Scientist: A tyrosine with a leucine on one side and an arginine on the other marks this site on methylmalonyl-CoA epimerase from Actinomycetota.

The target sequence is: MAQRPHPDVSPPPGVPPAAPPTAGVATTPDPAGAGLLRIDHVGIAVADLDQAIEFHQTLFGMCCEQVEEHPGEGVREATMRVGPDPAASRVQLLAPLSPSSAVARFLDRSGPGLQHVAYTVADLDATCSALRDRGIRLLYRAAVTGTAGSRVNFVHPRDAGGALVELVEPAEAG

The starting minibinder, 81 residues long, is: MRLELKDFAVTVREEDGEEYVVIRLLEEGPDGGPRRVVNEQRIYNPEIVDDVLDNIREYPDDVDFLRDYFDILLFALRKRR

Modelled complex:
């Protein structure tokens, strides 16, 4: 039997479904209307960036796509792609450039580990409006441009629920 | 306006009617000596300036919140152009 990709919600081959969206089978409740699509990336604080890059490449076969330094913020980071799909989630390895950086303080408090999660959303303004309607504050009142023309915001630190949460609207595919 | 935390000195300045924020990163000197400015960031985006002012004014005595806020703000802005 030929093996074809058949995601749980894929329509049959060659025929689009005529039915309306399935209720209660393919849907996930979204009571706030946040509209999260997937994990865009996770950030991992590490003490030594070069060692962490080597570790993730050697052990897990991740691809290091970019290394950047942000001296003003005291952060050096690497973007690691998970697996062969160019659209896959990334791991951001984050190392301090100074003892006063946010990453250095995270390491002092918690040791190396997960520092933040970023969720992909289709419409950042709508997501932020929905969260604000529930009393959740965002870091910025207006979205800020991020990597490669993406738009980003963060859940306000007082309201983050114990983890730093980033919201990412990808740039349109050119 | 001026705010001083262990790891930050934050000053709001005005030139020609426009406000901007200066954030200085600080390190403690040897043997607890005077803190040194090890880096400085300036924020001119008026919406972000307003956000900073609002958070300082709303939580003026909540040192832990303000440290977390400025940590996250600088982390978030690391990719600005």
């Amino acid at each position: 039997m030929a093996q074809r990709p058949h995601p749980d919600v894929s329509p049959p081959p060659g025929v689009p479904p005529a039915a309306p969206p399935t209720a209660g089978v393919a849907t996930t409740p979204d009571p706030a209307g946040a509209g999260l699509l997937r994990i865009d990336h996770v950030g991992i604080a590490v003490a030594d960036l070069d060692q962490a890059i080597e570790f993730h490449q050697t052990l897990f076969g991740m691809c290091c796509e970019q290394v950047e330094e942000h001296p003003g913020e005291g952060v050096r980071e690497a973007t690691m792609r998970v697996g062969p799909d160019p659209a896959a989630s990334r791991v951001q390895l984050l190392a301090p450039l100074s003892p006063s950086s946010a990453v250095a303080r995270f390491l002092d408090r918690s040791g190396p580990g997960l520092q933040h999660v970023a969720y992909t959303v289709a419409d950042l303004d709508a997501t932020c409006s929905a969260l604000r309607d529930r009393g959740i504050r965002l870091l910025y009142r207006a979205a800020v441009t991020g990597t490669a023309g993406s738009r980003v915001n963060f859940v306000h630190p007082r309201d983050a629920g114990g983890a730093l949460v980033e919201l990412v609207e990808p740039a349109e595919a050119g | 306006m001026r705010l001083e935390l262990k790891d930050f000195a934050v000053t709001v300045r005005e030139e020609d009617g426009e406000e901007y924020v200066v954030i200085r990163l600080l390190e403690e000197g040897p043997d607890g000596g005077p803190r040194r400015v090890v880096n400085e960031q300036r924020i001119y985006n008026p919406e972000i300036v307003d956000d900073v002012l609002d958070n300082i004014r709303e939580y003026p005595d909540d040192v832990d919140f303000l440290r977390d806020y400025f940590d996250i703000l600088l982390f978030a802005l690391r990719k600005r152009r």

Colleague: Every structure and outcome here is computed, and none is measured. Each design makes swaps in the best binder so far, the parent.

Scientist: Does Glu47Gln push affinity up or down?

Colleague: Neither direction, the prediction suggests, so the parent stays. In the binder's first helix, Glu47 rests against target Arg141, while glutamine only grazes target Ala142. The negative charge here seems dispensable.

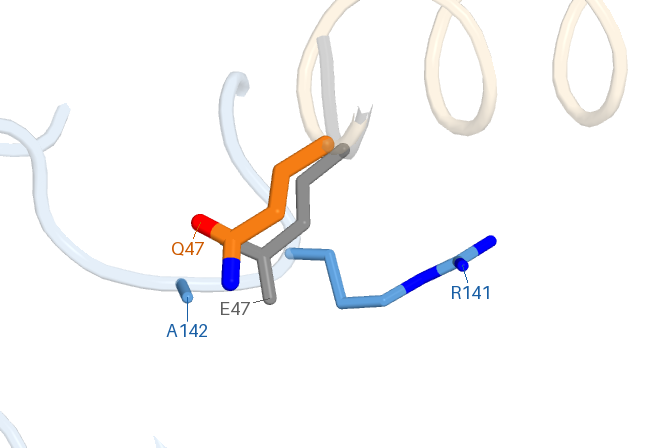
Glu47Gln, with the old side chain gray, the new one orange, and target Arg141 and Ala142 blue. Dashes in these pictures mark polar contacts in a single prediction; the text goes by what most predictions agree on, which may be fewer bonds.

Scientist: Is Asp71Leu/Leu74Gln favourable for binding?

Colleague: It is predicted to be neutral and isn't kept. In the second helix, Leu71 gives up a salt bridge to target Arg105 but still lies against it. Gln74 adds a hydrogen bond to the backbone of target Ala102, so loss and gain may cancel.

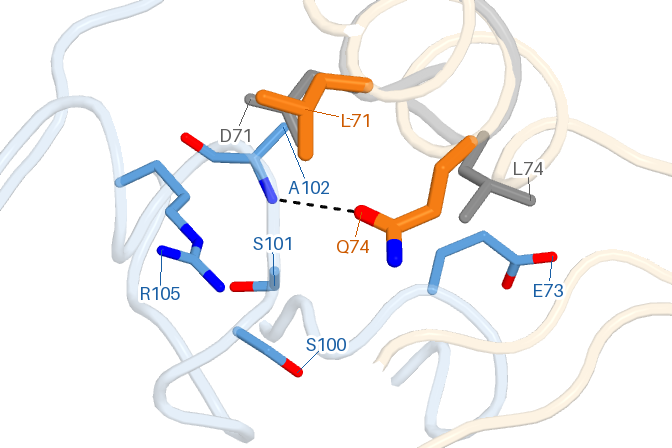
Asp71Leu/Leu74Gln beside target Glu73, Ala102 and Arg105.

Scientist: Does Asp51Leu/Leu77Met improve recognition of the target?

Colleague: No, predicted recognition worsens. Asp51, in the first helix, holds target Arg141 through a salt bridge and a hydrogen bond to its backbone. Leucine touches it but makes neither bond. That is the likelier cause, since binder position 77 only skims the target either way.

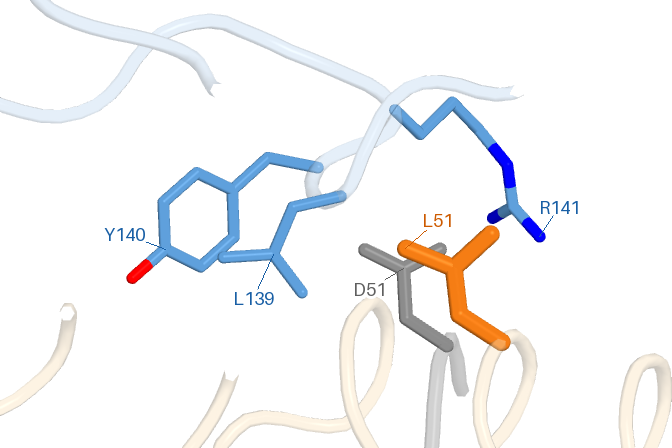
Asp51Leu beside target Leu139, Tyr140 and Arg141.

Scientist: Would you expect Asn39Asp/Asp71Ala/Arg81Tyr to help the binder engage?

Colleague: No, it is expected to hinder engagement greatly. In the parent, Asn39 on the fourth strand meets target Gly72, Asp71 pairs with target Arg105, and terminal Arg81 makes little contact. The variant can't be placed reliably, so its contacts offer no explanation.

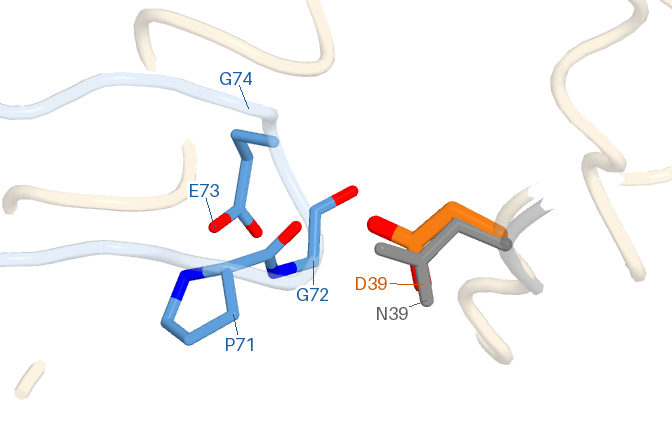
Asn39Asp, laid onto the parent's pose, near target Gly72 and Glu73.

Scientist: Which way does Phe65Tyr move affinity?

Colleague: Up, by prediction, and this design becomes the parent. The second-helix ring keeps its contacts with target His156 and Arg158 and now reaches target Arg137. A hydroxyl-bearing ring plausibly suits this polar patch. Binder Tyr59 loses its hydrogen bond to that Arg137, while binder Leu73 gains contact with target Leu139.

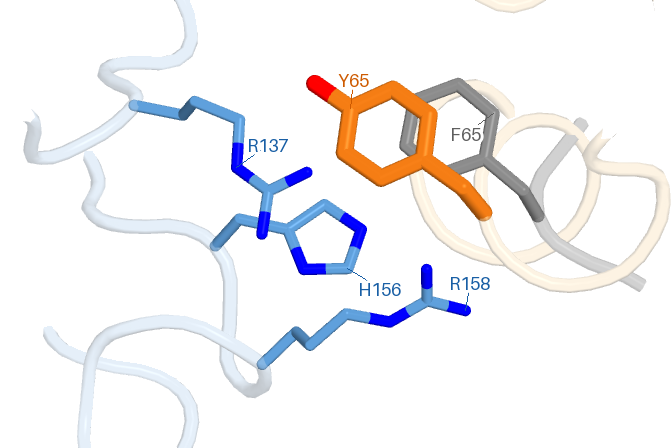
Phe65Tyr among target Arg137, His156 and Arg158.

Scientist: Is Val38Leu/Asp62Ser/Tyr69Met a favourable change?

Colleague: No, it is modelled as strongly unfavourable. Loop residue Ser62 reduces a salt bridge with target Arg158 to a hydrogen bond, and Met69, in the second helix, largely loses tyrosine's contact with target Leu139. Either could matter, whereas binder position 38 is peripheral.

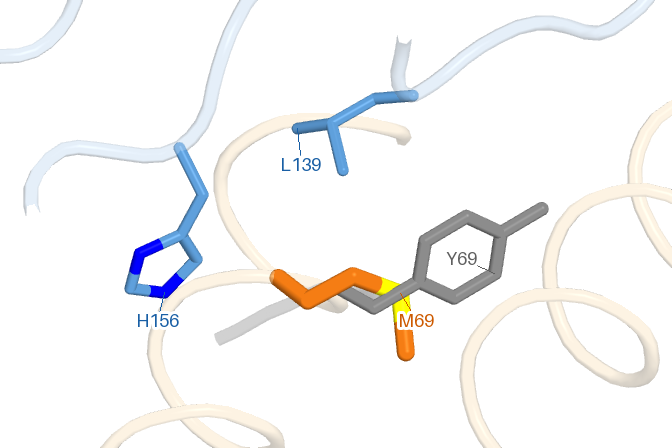
Tyr69Met near target Leu139 and His156.

Scientist: Does Ile48Ala/Arg81Gln confer better recognition?

Colleague: No, computed recognition is far worse. Ile48, in the first helix, sits against target Tyr140, which alanine no longer reaches. Binder position 81 brushes target Thr145 before and after, so I suspect the lost hydrophobic contact.

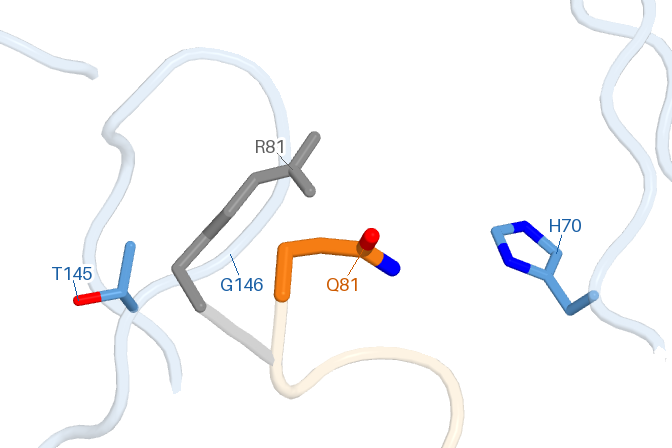
Arg81Gln near target His70, Thr145 and Gly146.

Scientist: Should Asp68Gly/Arg81Tyr help engagement?

Colleague: No, it is predicted to hinder it. Tyr81 gains contact with target Gly146, but Gly68 loses most of aspartate's contact with target His156. Glycine may also loosen the second helix, though the two effects of these swaps can't be separated.

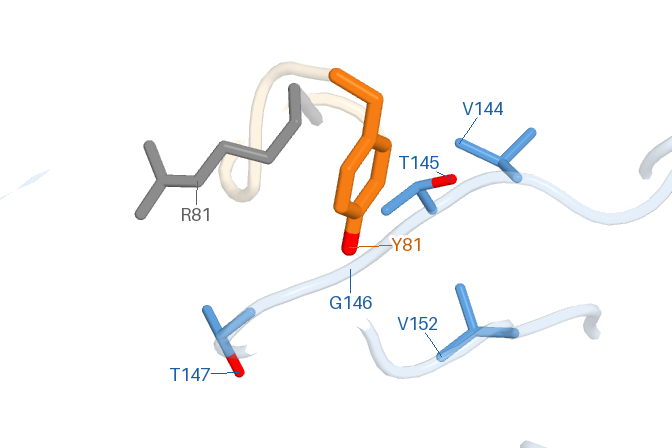
Arg81Tyr beside target Thr145, Gly146 and Thr147.

Scientist: Does Glu47Arg/Ile48Val/Asp68Arg raise or lower affinity?

Colleague: It lowers predicted affinity sharply. Arg47 gains a hydrogen bond to the backbone of target Ala143, but Val48 scarcely reaches target Tyr140, and Arg68 leaves target His156. Binder Asp51 also loses its salt bridge. Added positive charge may be unwelcome near the target's arginines.

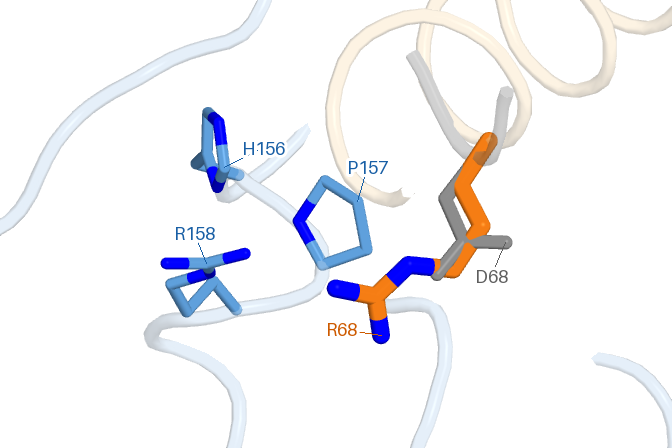
Asp68Arg near target His156, Pro157 and Arg158.

Scientist: Could you say whether Ala76Glu favours binding?

Colleague: It is predicted to be very unfavourable. Ala76, in the second helix, fits against target Phe154. Glutamate keeps that contact and hydrogen-bonds to target Tyr140, yet binder Asp51 loses its salt bridge to target Arg141. A larger, charged group among aromatic rings probably costs more than the new bond repays.

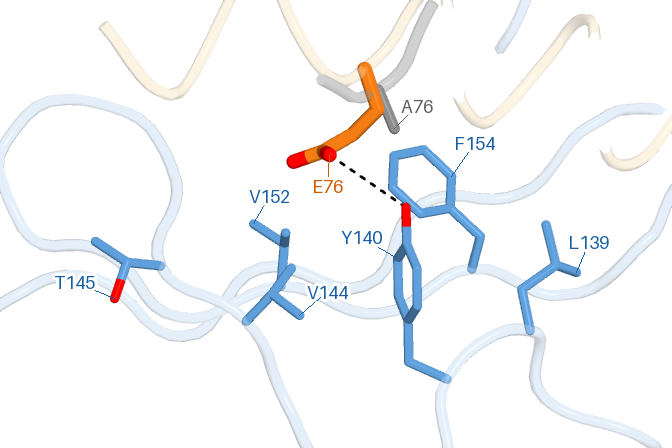
Ala76Glu among target Leu139, Tyr140 and Phe154.

Scientist: Is recognition improved by Leu3Val/Asn39Tyr/Gln41Glu?

Colleague: No, modelled recognition worsens. On the fourth strand, Tyr39 settles against target Gly72 and Ser100, but Glu41 loses glutamine's hydrogen bond to that glycine's backbone. Nearby target Glu73 may repel the new acid. Binder position 3 has no lasting contact either way.

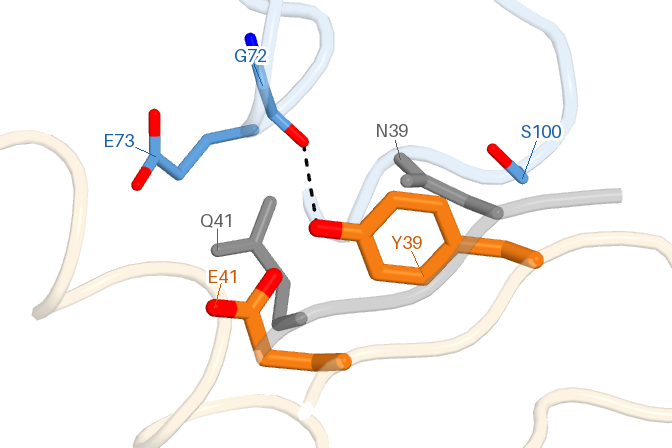
Asn39Tyr/Gln41Glu beside target Gly72, Glu73 and Ser100.

Scientist: Would Asp7Met/Phe8Val/Ile72Arg help the binder engage?

Colleague: No, engagement is expected to suffer badly. The parent's Asp7 and Phe8 lie by target Arg105, and its second-helix Ile72 nestles among target Leu139, Phe154, His156, Pro157 and Leu164. Arginine probably fits that largely hydrophobic hollow poorly, but the variant has no trustworthy placement to show it.

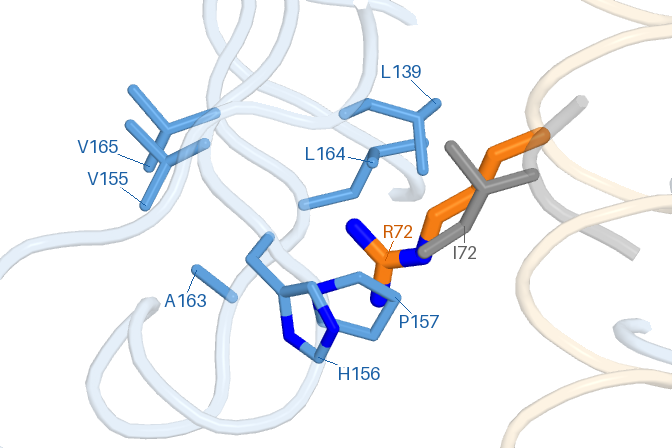
Ile72Arg with target Leu139, His156, Pro157 and Leu164.

Scientist: Does Asp51Ser/Tyr59Asn send affinity up or down?

Colleague: Up, in the prediction, and both swaps join Phe65Tyr in the parent. Ser51 keeps the hydrogen bond to the backbone of target Arg141, which leucine lacks, and binder Asp50 takes over the salt bridge. Loop residue Asn59 hydrogen-bonds to target Arg137, where tyrosine merely rests. Either swap could supply the gain.

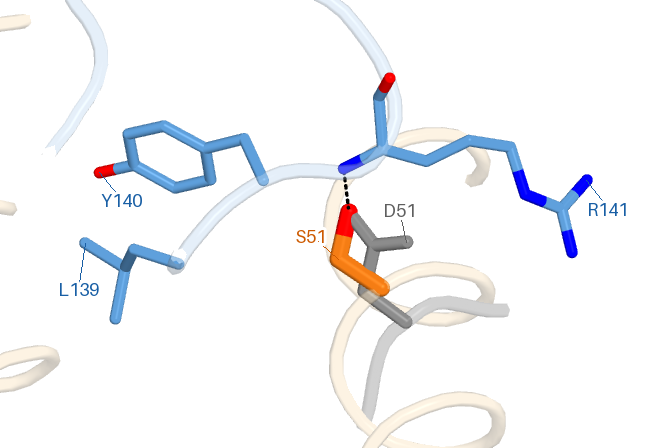
Asp51Ser beside target Leu139, Tyr140 and Arg141.

Scientist: Is Pro34His/Gln41Lys/Arg67Asn favourable?

Colleague: Yes, predicted binding improves, and this becomes the parent. Lys41 exchanges the hydrogen bond to target Gly72 for a salt bridge with target Glu73, and binder Asn39 gains a hydrogen bond to target Ser100. Binder positions 34 and 67 make no consistent contact. Charge pairing would also fit the poorer Gln41Glu design, though neither swap appears alone.

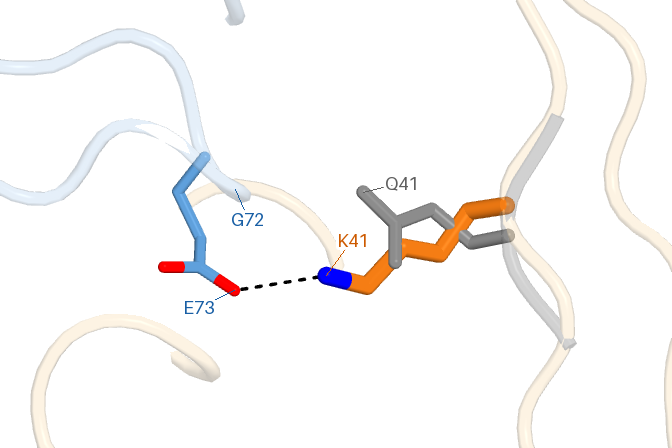
Gln41Lys beside target Gly72 and Glu73.

Scientist: Does Lys79Asn improve recognition?

Colleague: No, predicted recognition is about the same, so the parent stays. At the end of the second helix, asparagine replaces the salt bridge to target Glu166 with a hydrogen bond and keeps the backbone pairing with target Thr147. A neutral polar group seems sufficient.

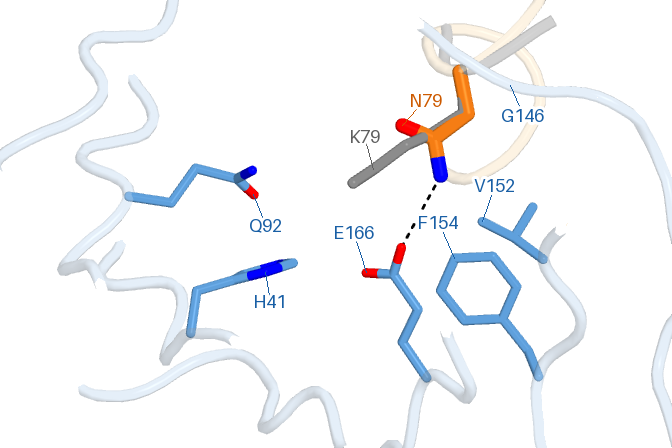
Lys79Asn near target Gly146, Phe154 and Glu166.

Scientist: Which design is best overall?

Colleague: The one carrying Pro34His/Gln41Lys/Asp51Ser/Tyr59Asn/Phe65Tyr/Arg67Asn. It is predicted to bind far better than the start, with a confidently modelled interface.

Its sequence is: MRLELKDFAVTVREEDGEEYVVIRLLEEGPDGGHRRVVNEKRIYNPEIVDSVLDNIRENPDDVDYLNDYFDILLFALRKRR

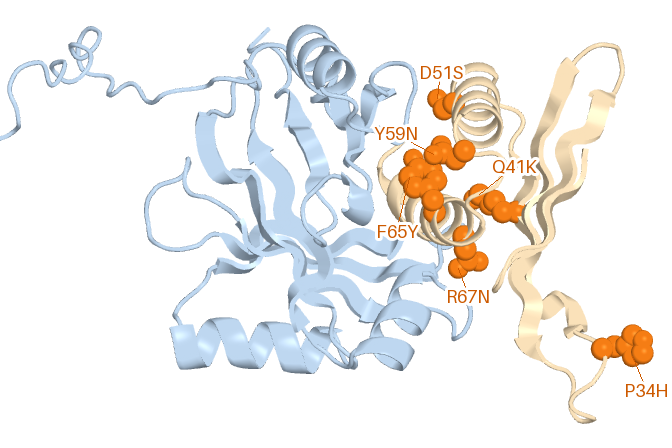
The final complex, with the target pale blue, the binder pale orange and side chains that differ from the start as orange spheres.

Scientist: What does this target want from a binder?

Colleague: The predictions favour a hydrophobic centre: binder Ile48 against target Tyr140, binder Tyr69 and Ile72 against target Leu139, and a small Ala76 against target Phe154. Binder Phe75 and Arg78 also make extensive contacts, though no swap tests them.

Around that centre, they favour matched polar groups. Binder Tyr65, the only gain isolated to one swap, joins Asn59 at target Arg137. Binder acids face target Arg141 and Arg158, binder position 51 hydrogen-bonds to the target backbone, and binder Lys41 meets target Glu73. Binder positions 47 and 79 tolerate neutral amides.

They disfavour glutamate at binder position 76. Less certainly, because the swaps come in groups, they disfavour shrinking Ile48, putting charge at Ile72, replacing Asp68 with glycine or arginine, and placing an acid at position 41.